# A nanobody against translation initiation factor 1A

Picture a tryptophan in a loop of the target, with nanobody side chains gathered around its ring. Nearby lie a second tryptophan, a hydrophobic patch and an acidic loop. This is our site on translation initiation factor 1A from a Candidatus Lokiarchaeota archaeon.

The target sequence: MPSRKSNKNSPHTTRRVRLPDRQDDEMFALVIEIYGGDRMLLKCEDGVTRIGIIRGKIRKRMWCRLGDIVLCIPWDWETKVKGKKEKALIVWRYTRTQVYWLENNGYLNEHLDLNNI

The starting nanobody: QVQLVESGGGLVQAGGSLRLSCAASERIGSDYVMGWFRQAPGKEREFVAAINWDGSKTDYADSVKGRFTISRDNNKNTISLQMNSLKPEDTAVYYCAAGESSRKRRRSKYYDHWGQGTQVTVSS

Predicted structure:
Amino acid sequence: MPSRKSNKNSPHTTRRVRLPDRQDDEMFALVIEIYGGDRMLLKCEDGVTRIGIIRGKIRKRMWCRLGDIVLCIPWDWETKVKGKKEKALIVWRYTRTQVYWLENNGYLNEHLDLNNI
Amino acid sequence: QVQLVESGGGLVQAGGSLRLSCAASERIGSDYVMGWFRQAPGKEREFVAAINWDGSKTDYADSVKGRFTISRDNNKNTISLQMNSLKPEDTAVYYCAAGESSRKRRRSKYYDHWGQGTQVTVSS
């Protein structure tokens, strides 16, 4: 019995998993703690832990849970205080199906796995 | 729903000055960046200047640096753009905008709130 060789992204499904726009400094991040409101703790794909803040335009459409994968852009123009984490703006959240696709296509590195936290 | 209203546009001769103001209808948060963009006919909207909520940080497009100054008035939810040494190339509709802080504060797509614009025309 032949195994399924390919069932990815057929033309009729229109599933297009958003990838980071690297020119905009978008990067993958893993939600590792929920603080409440629009704030959470992110382990970003560059290895840095940041406080994620949901972009206001999409806040009503975004419900993040522990273990979700998001896209974020690092904040700027904040005073660095020793011991305080940087912030990042959350601009996208992936569904479980989309995370599965990202994993299977090699897009998620070791920082984006709860087992490594 | 925050609304932004620009004022202070007009016609001025090259070398002259204008001051634009932008009033926000409500306080929009301490983590917000406010800024100015401009668009000339047939061109893409371009970044002019930005300021953080407490006024401690500013950023300018290279084409206006040294000539334009962005400032804010915390008591009135207002930002201003002082434009000195104006050139015909500065002719455009100027838009006030607000969005959350990020490294991409020069990209208009990351600003969620926009005014309707005010015309600035610099004659030679």

Every structure here is computed, as is every verdict on whether binding rises, falls or stays put; nothing is measured. Numbering runs sequentially along each chain, with no antibody scheme.

That tryptophan is the target's W77. The binder's CDR1 and CDR2 surround it, while CDR3 crosses the target's I73 and L89 to reach its acidic D24 and D25. Each candidate makes substitutions in the baseline, the best design so far.

## Around W77 and along CDR3

We begin with I51L+E100A+R107H. The binder's I51 grazes target W77, E100 rests on target R55 and L89 and hydrogen-bonds to the G56 backbone, and R107 pairs with target D24. Predicted affinity goes down. No reliable pose emerges, so the lost charges are only suspects.

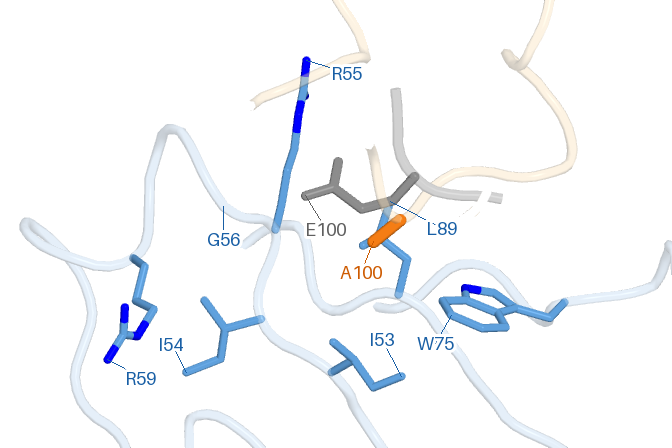
E100A near target R55, G56 and L89, with the old side chain gray, the new one orange and target residues blue. These views use one predicted model apiece and draw its polar contacts as dashes; only those that persist from model to model count as bonds in the text.

Next is D59R, where the CDR2 aspartate lies against target W77. Applied to the baseline, it is predicted to disfavor binding. Arginine can stack on tryptophan, but the pose is too uncertain to show what happens here.

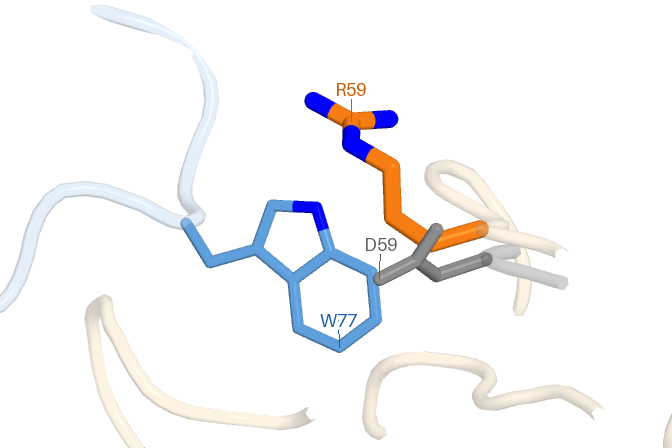
D59R beside target W77.

Now take V33I+K109D+D112G. V33 touches target W77, K109 pairs with target D21 and D24, and D112 with target R55. With these present, the modelled hold stays about the same. But the pose changes: the binder's D109 and G112 only brush the target's N-terminus. The tie says little about the original site, and we keep the baseline.

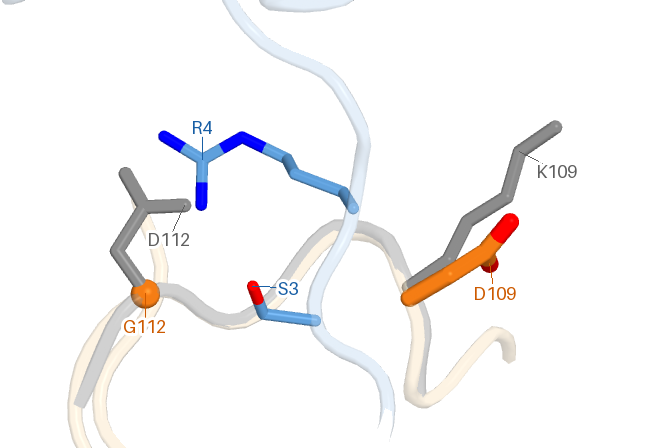
K109D+D112G near target S3 and R4, with the old binder overlaid on the new pose.

R107K changes an arginine that forms a salt bridge with target D24. The computed interface is likely better than the baseline's, and we carry K107 forward. Lysine makes the same bridge, so the contacts do not explain the gain.

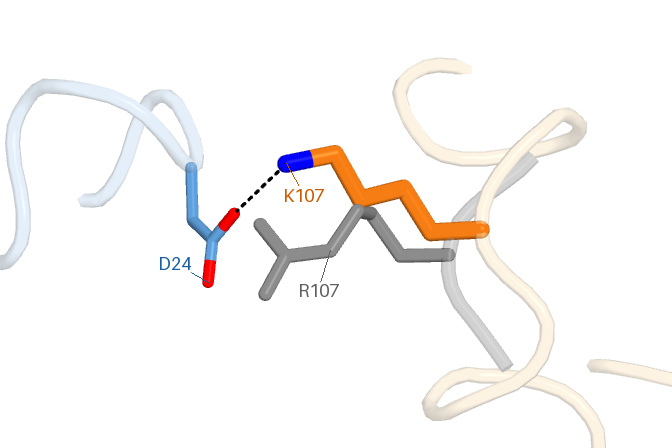
R107K beside target D24.

Consider D54S+E100P+K104R. D54 skims target T79, and E100 now also bonds to target R59 and W75. K104 pairs with target D24 and D25, touches I73 and bonds to the Q23 backbone. Following these substitutions, the target is predicted to be bound far worse. Without a trustworthy pose, we cannot divide the blame.

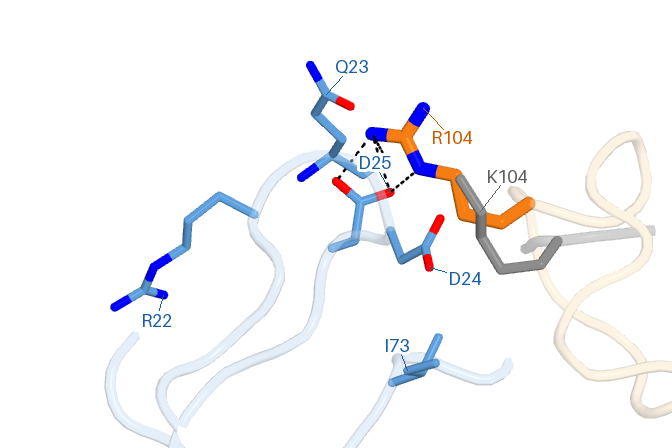
K104R near target Q23, D24, D25 and I73.

## The acidic loop and the patch beside it

Y110F removes a hydroxyl that hydrogen-bonds to target D24, from a ring lying on D24 and I73. Predicted affinity goes up, and F110 joins the baseline. The ring keeps both contacts, which suggests that packing matters more here than the hydrogen bond.

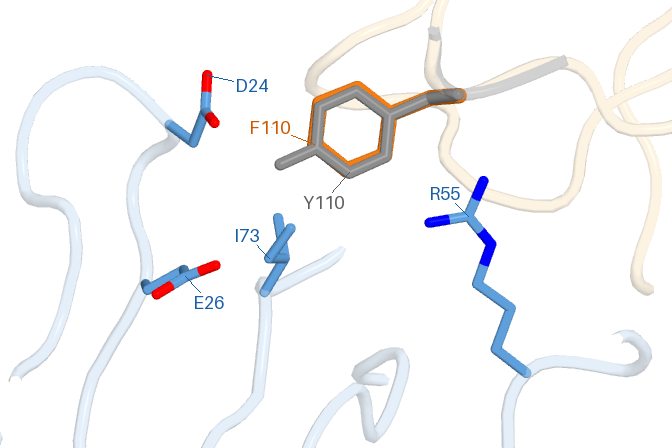
Y110F near target D24 and I73.

In D59V+S101V+K104Q, the old residues are the aspartate on target W77, a serine grazing target I73 and L89, and the lysine paired with target D25. Together the substitutions disfavor binding in the model. V59 still touches W77 and V101 brushes W75. Q104 hydrogen-bonds to the acidic loop but cannot form a salt bridge, and the binder's R103 loses its own bridge to D25. Weaker charge pairing is a plausible cause.

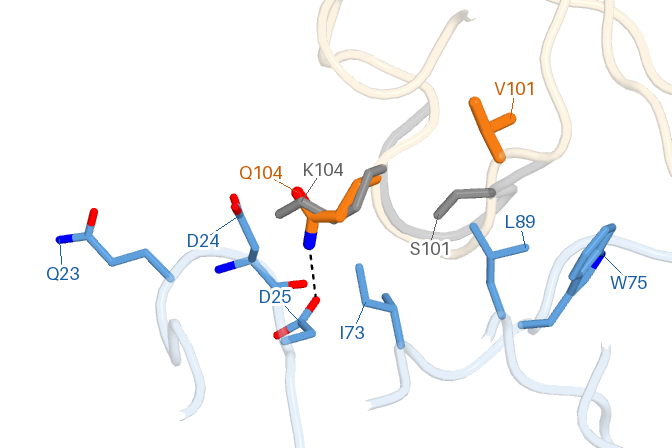
K104Q+S101V near target D24, D25, I73 and W75.

S101P+S102I+K104R changes that serine and lysine along with S102, which touches both target tryptophans and hydrogen-bonds to D76 and W77. With all three present, the hold is expected to loosen greatly. Yet the new contacts look reasonable: P101 lies on the tryptophans, I102 reaches target I73 and L89, and R104 keeps the D25 bridge. The binder's R103 does lose its packing on target I73 and P74.

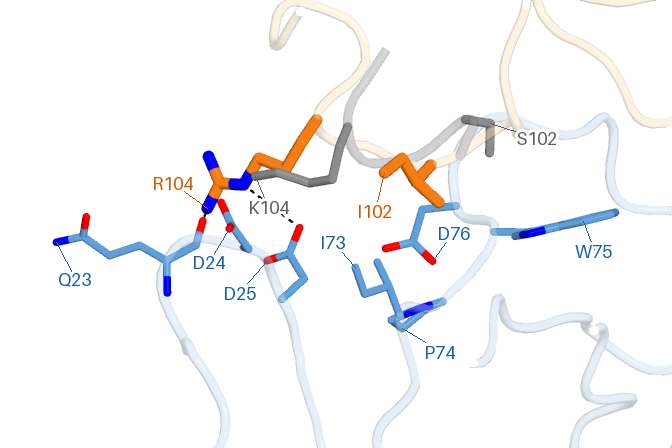
S102I+K104R near target D25, I73 and W75.

What about K104R alone, replacing the lysine between target I73 and the acidic loop? The computed interface is likely far worse than the baseline's, and no dependable pose forms. Charge is unchanged, so I infer that arginine's broader tip fits poorly. This substitution could account for the earlier losses that include it.

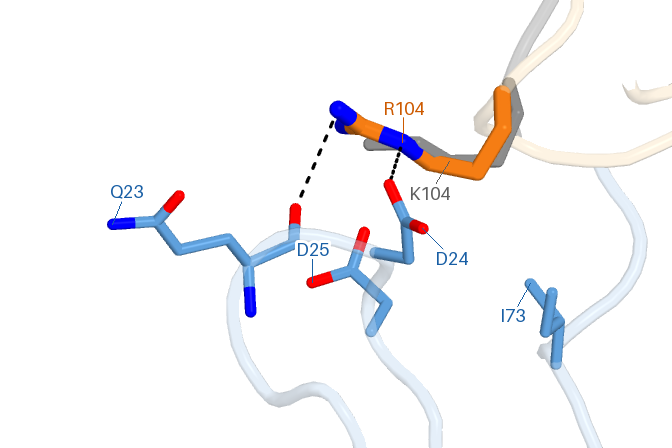
K104R near target Q23, D24, D25 and I73.

S102G+K104G+R105W replaces the serine bonded to target D76, the same lysine, and an arginine that began against target D76 and W77. Following this, predicted binding is far worse, with no settled pose. Two glycines may slacken CDR3, and two positive charges vanish from an acidic surface.

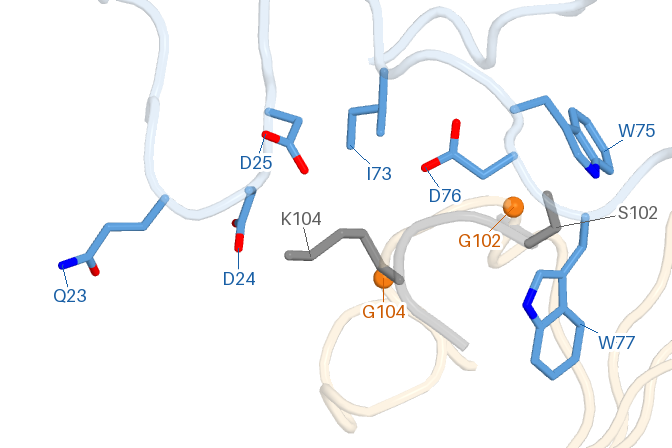
S102G+K104G near target D24, D25, D76 and W77.

## The two tryptophans and their surroundings

S101P alone replaces the serine that lightly touches target I73 and L89. Predicted affinity drops sharply. Proline gains contact with target W75, but the binder loses backbone hydrogen bonds from E100 to W75 and from S102 to D76, plus its D31 bridge to target K87. Perhaps a rigid residue here sits badly with these neighbours.

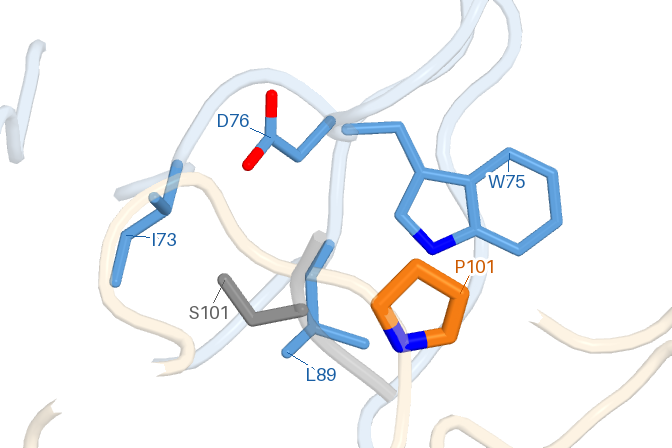
S101P near target I73, W75, D76 and L89.

V33I alone adds one carbon to a side chain resting on target W77. Applied to the baseline, it strongly disfavors computed binding. Isoleucine still touches the ring, while the binder's E100 loses its bond to W75. Space may be tight in this pose; the earlier tie containing V33I had a different one.

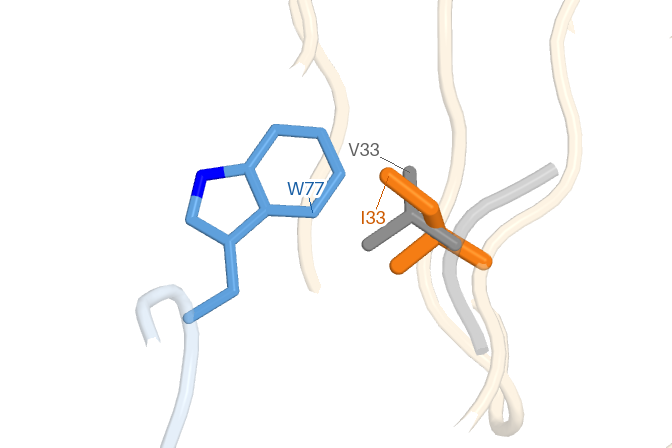
V33I beside target W77.

S108I changes a CDR3 serine with no lasting target contact. With it present, the modelled hold loosens greatly. Isoleucine makes no steady contact either, but the binder's S102 and R103 lose hydrogen bonds to target D76. An indirect effect on loop shape is possible.

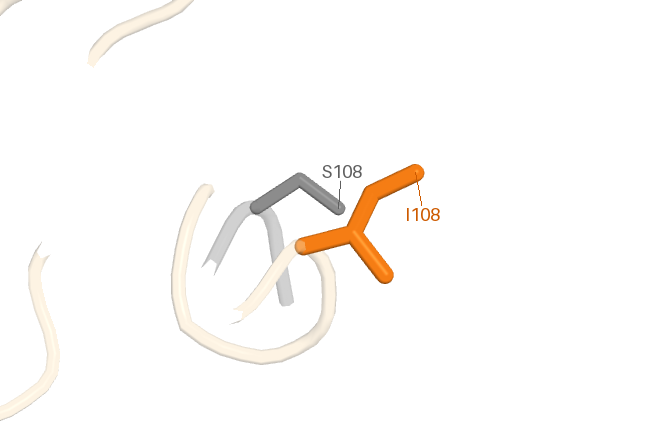
S108I, with no target residue close enough to draw.

D54S alters a CDR2 aspartate that also lacks a steady partner in this baseline. The computed interface is likely far worse. Serine just reaches target E78, and the binder's S102 loses bonds to D76. The local contacts do not explain so large a drop.

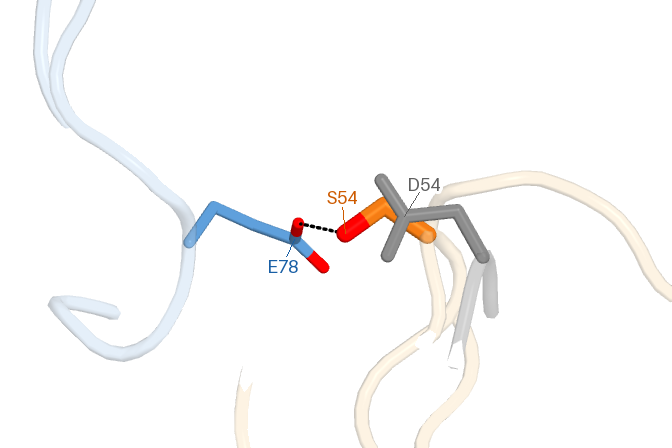
D54S near target E78.

## CDR3 from W75 to D24

F110S removes the ring lying on target D24 and I73. Following it, the target is predicted to be bound far worse. Serine holds no steady contact, supporting the idea that this position needs a large aromatic side chain.

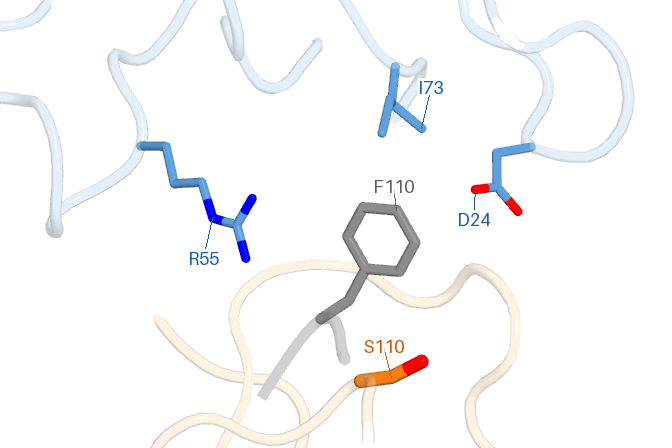
F110S near target D24, R55 and I73.

D54S+S101P+K104R combines changes to the unpartnered aspartate, the serine near target L89 and the lysine on target D25. Predicted affinity falls steeply, and no credible pose appears. Each is unfavorable alone, and combining them rescues nothing.

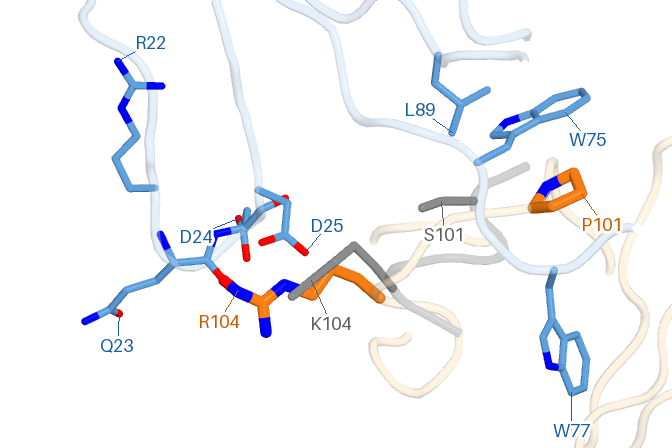
K104R+S101P near target D24, D25, W75 and L89.

E100P+S101P+S102I rewrites three consecutive residues. E100 touches target R55, G56, W75 and L89, S101 grazes I73 and L89, and S102 bonds to D76 and W77. Applied to the baseline, the set favors predicted binding, and we adopt all three.

P100 now rests on target W75 and L89, and I102 on I73 and W75. P101 lies against both tryptophans and makes backbone hydrogen bonds with D76 and W77. The prolines may preshape a nonpolar segment that suits this patch. Since S101P loses alone, the benefit seems to depend on the combination, with K104 retained.

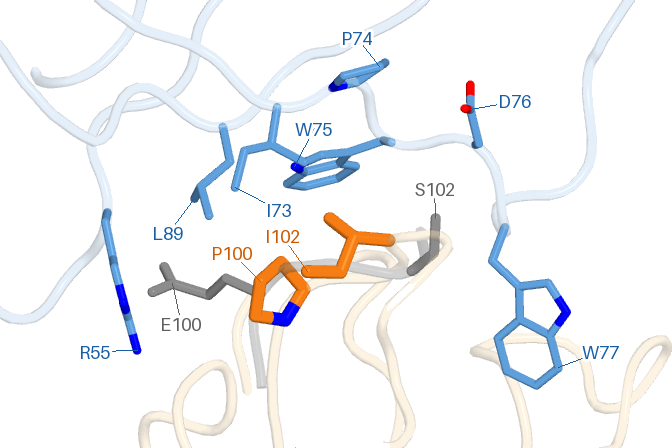
S102I+E100P near target I73, W75 and L89.

I51F+K107T+F110Y changes the isoleucine grazing target W77, the lysine paired with D24, and the ring on D24 and I73. With these present, the hold is expected to tighten, and this becomes the baseline. F51 still only grazes W77, and T107 has no steady partner. Y110 regains its hydrogen bond to target D24, and the binder's K104 picks up a bridge to that aspartate. No single substitution earns the credit, especially as phenylalanine was preferred at 110 earlier.

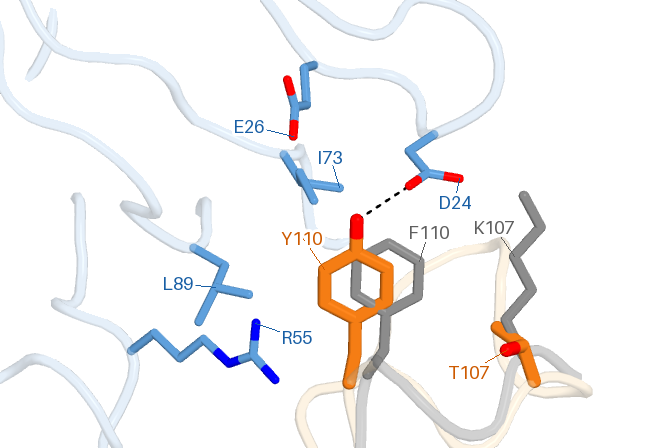
F110Y+K107T near target D24, R55 and I73.

## What this target wants

That candidate is the best overall, with a confidently modelled interface and predicted binding far better than the start's. Its net changes are I51F+E100P+S101P+S102I+R107T.

The final sequence: QVQLVESGGGLVQAGGSLRLSCAASERIGSDYVMGWFRQAPGKEREFVAAFNWDGSKTDYADSVKGRFTISRDNNKNTISLQMNSLKPEDTAVYYCAAGPPIRKRRTSKYYDHWGQGTQVTVSS

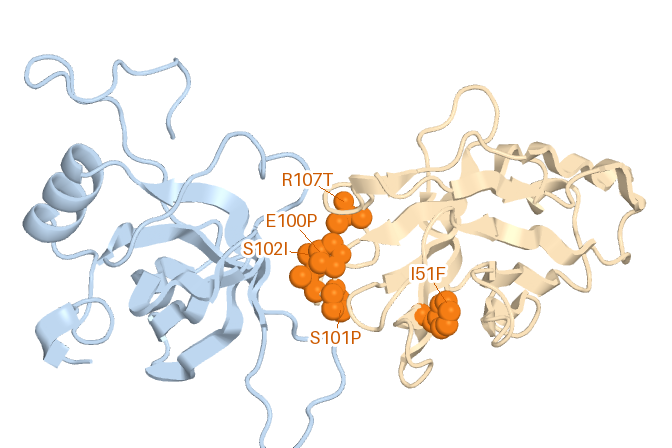
The final complex, with the target pale blue, the binder pale orange and side chains that differ from the start as orange spheres.

The predictions favor a compact cradle for target W77, including the binder's V33, A50, N52 and D59. Over target I73, W75 and L89, they favor proline, proline and isoleucine at binder positions 100 to 102, introduced together.

At the acidic loop they favor lysine specifically at binder position 104, flanked in the final model by the positive R103 and K109. Position 110 needs an aromatic ring, tyrosine or phenylalanine depending on context, while 107 can do without its charge. At the rim, the binder's D31 pairs with target R39 and K87, and its D112 with target R55.

They disfavor arginine at binder positions 59 and 104, isoleucine at 33 in this pose, a lone proline at 101, and serine at 110. They also favor leaving the binder's D54 and S108 alone: even a residue with no steady contact can be costly to change.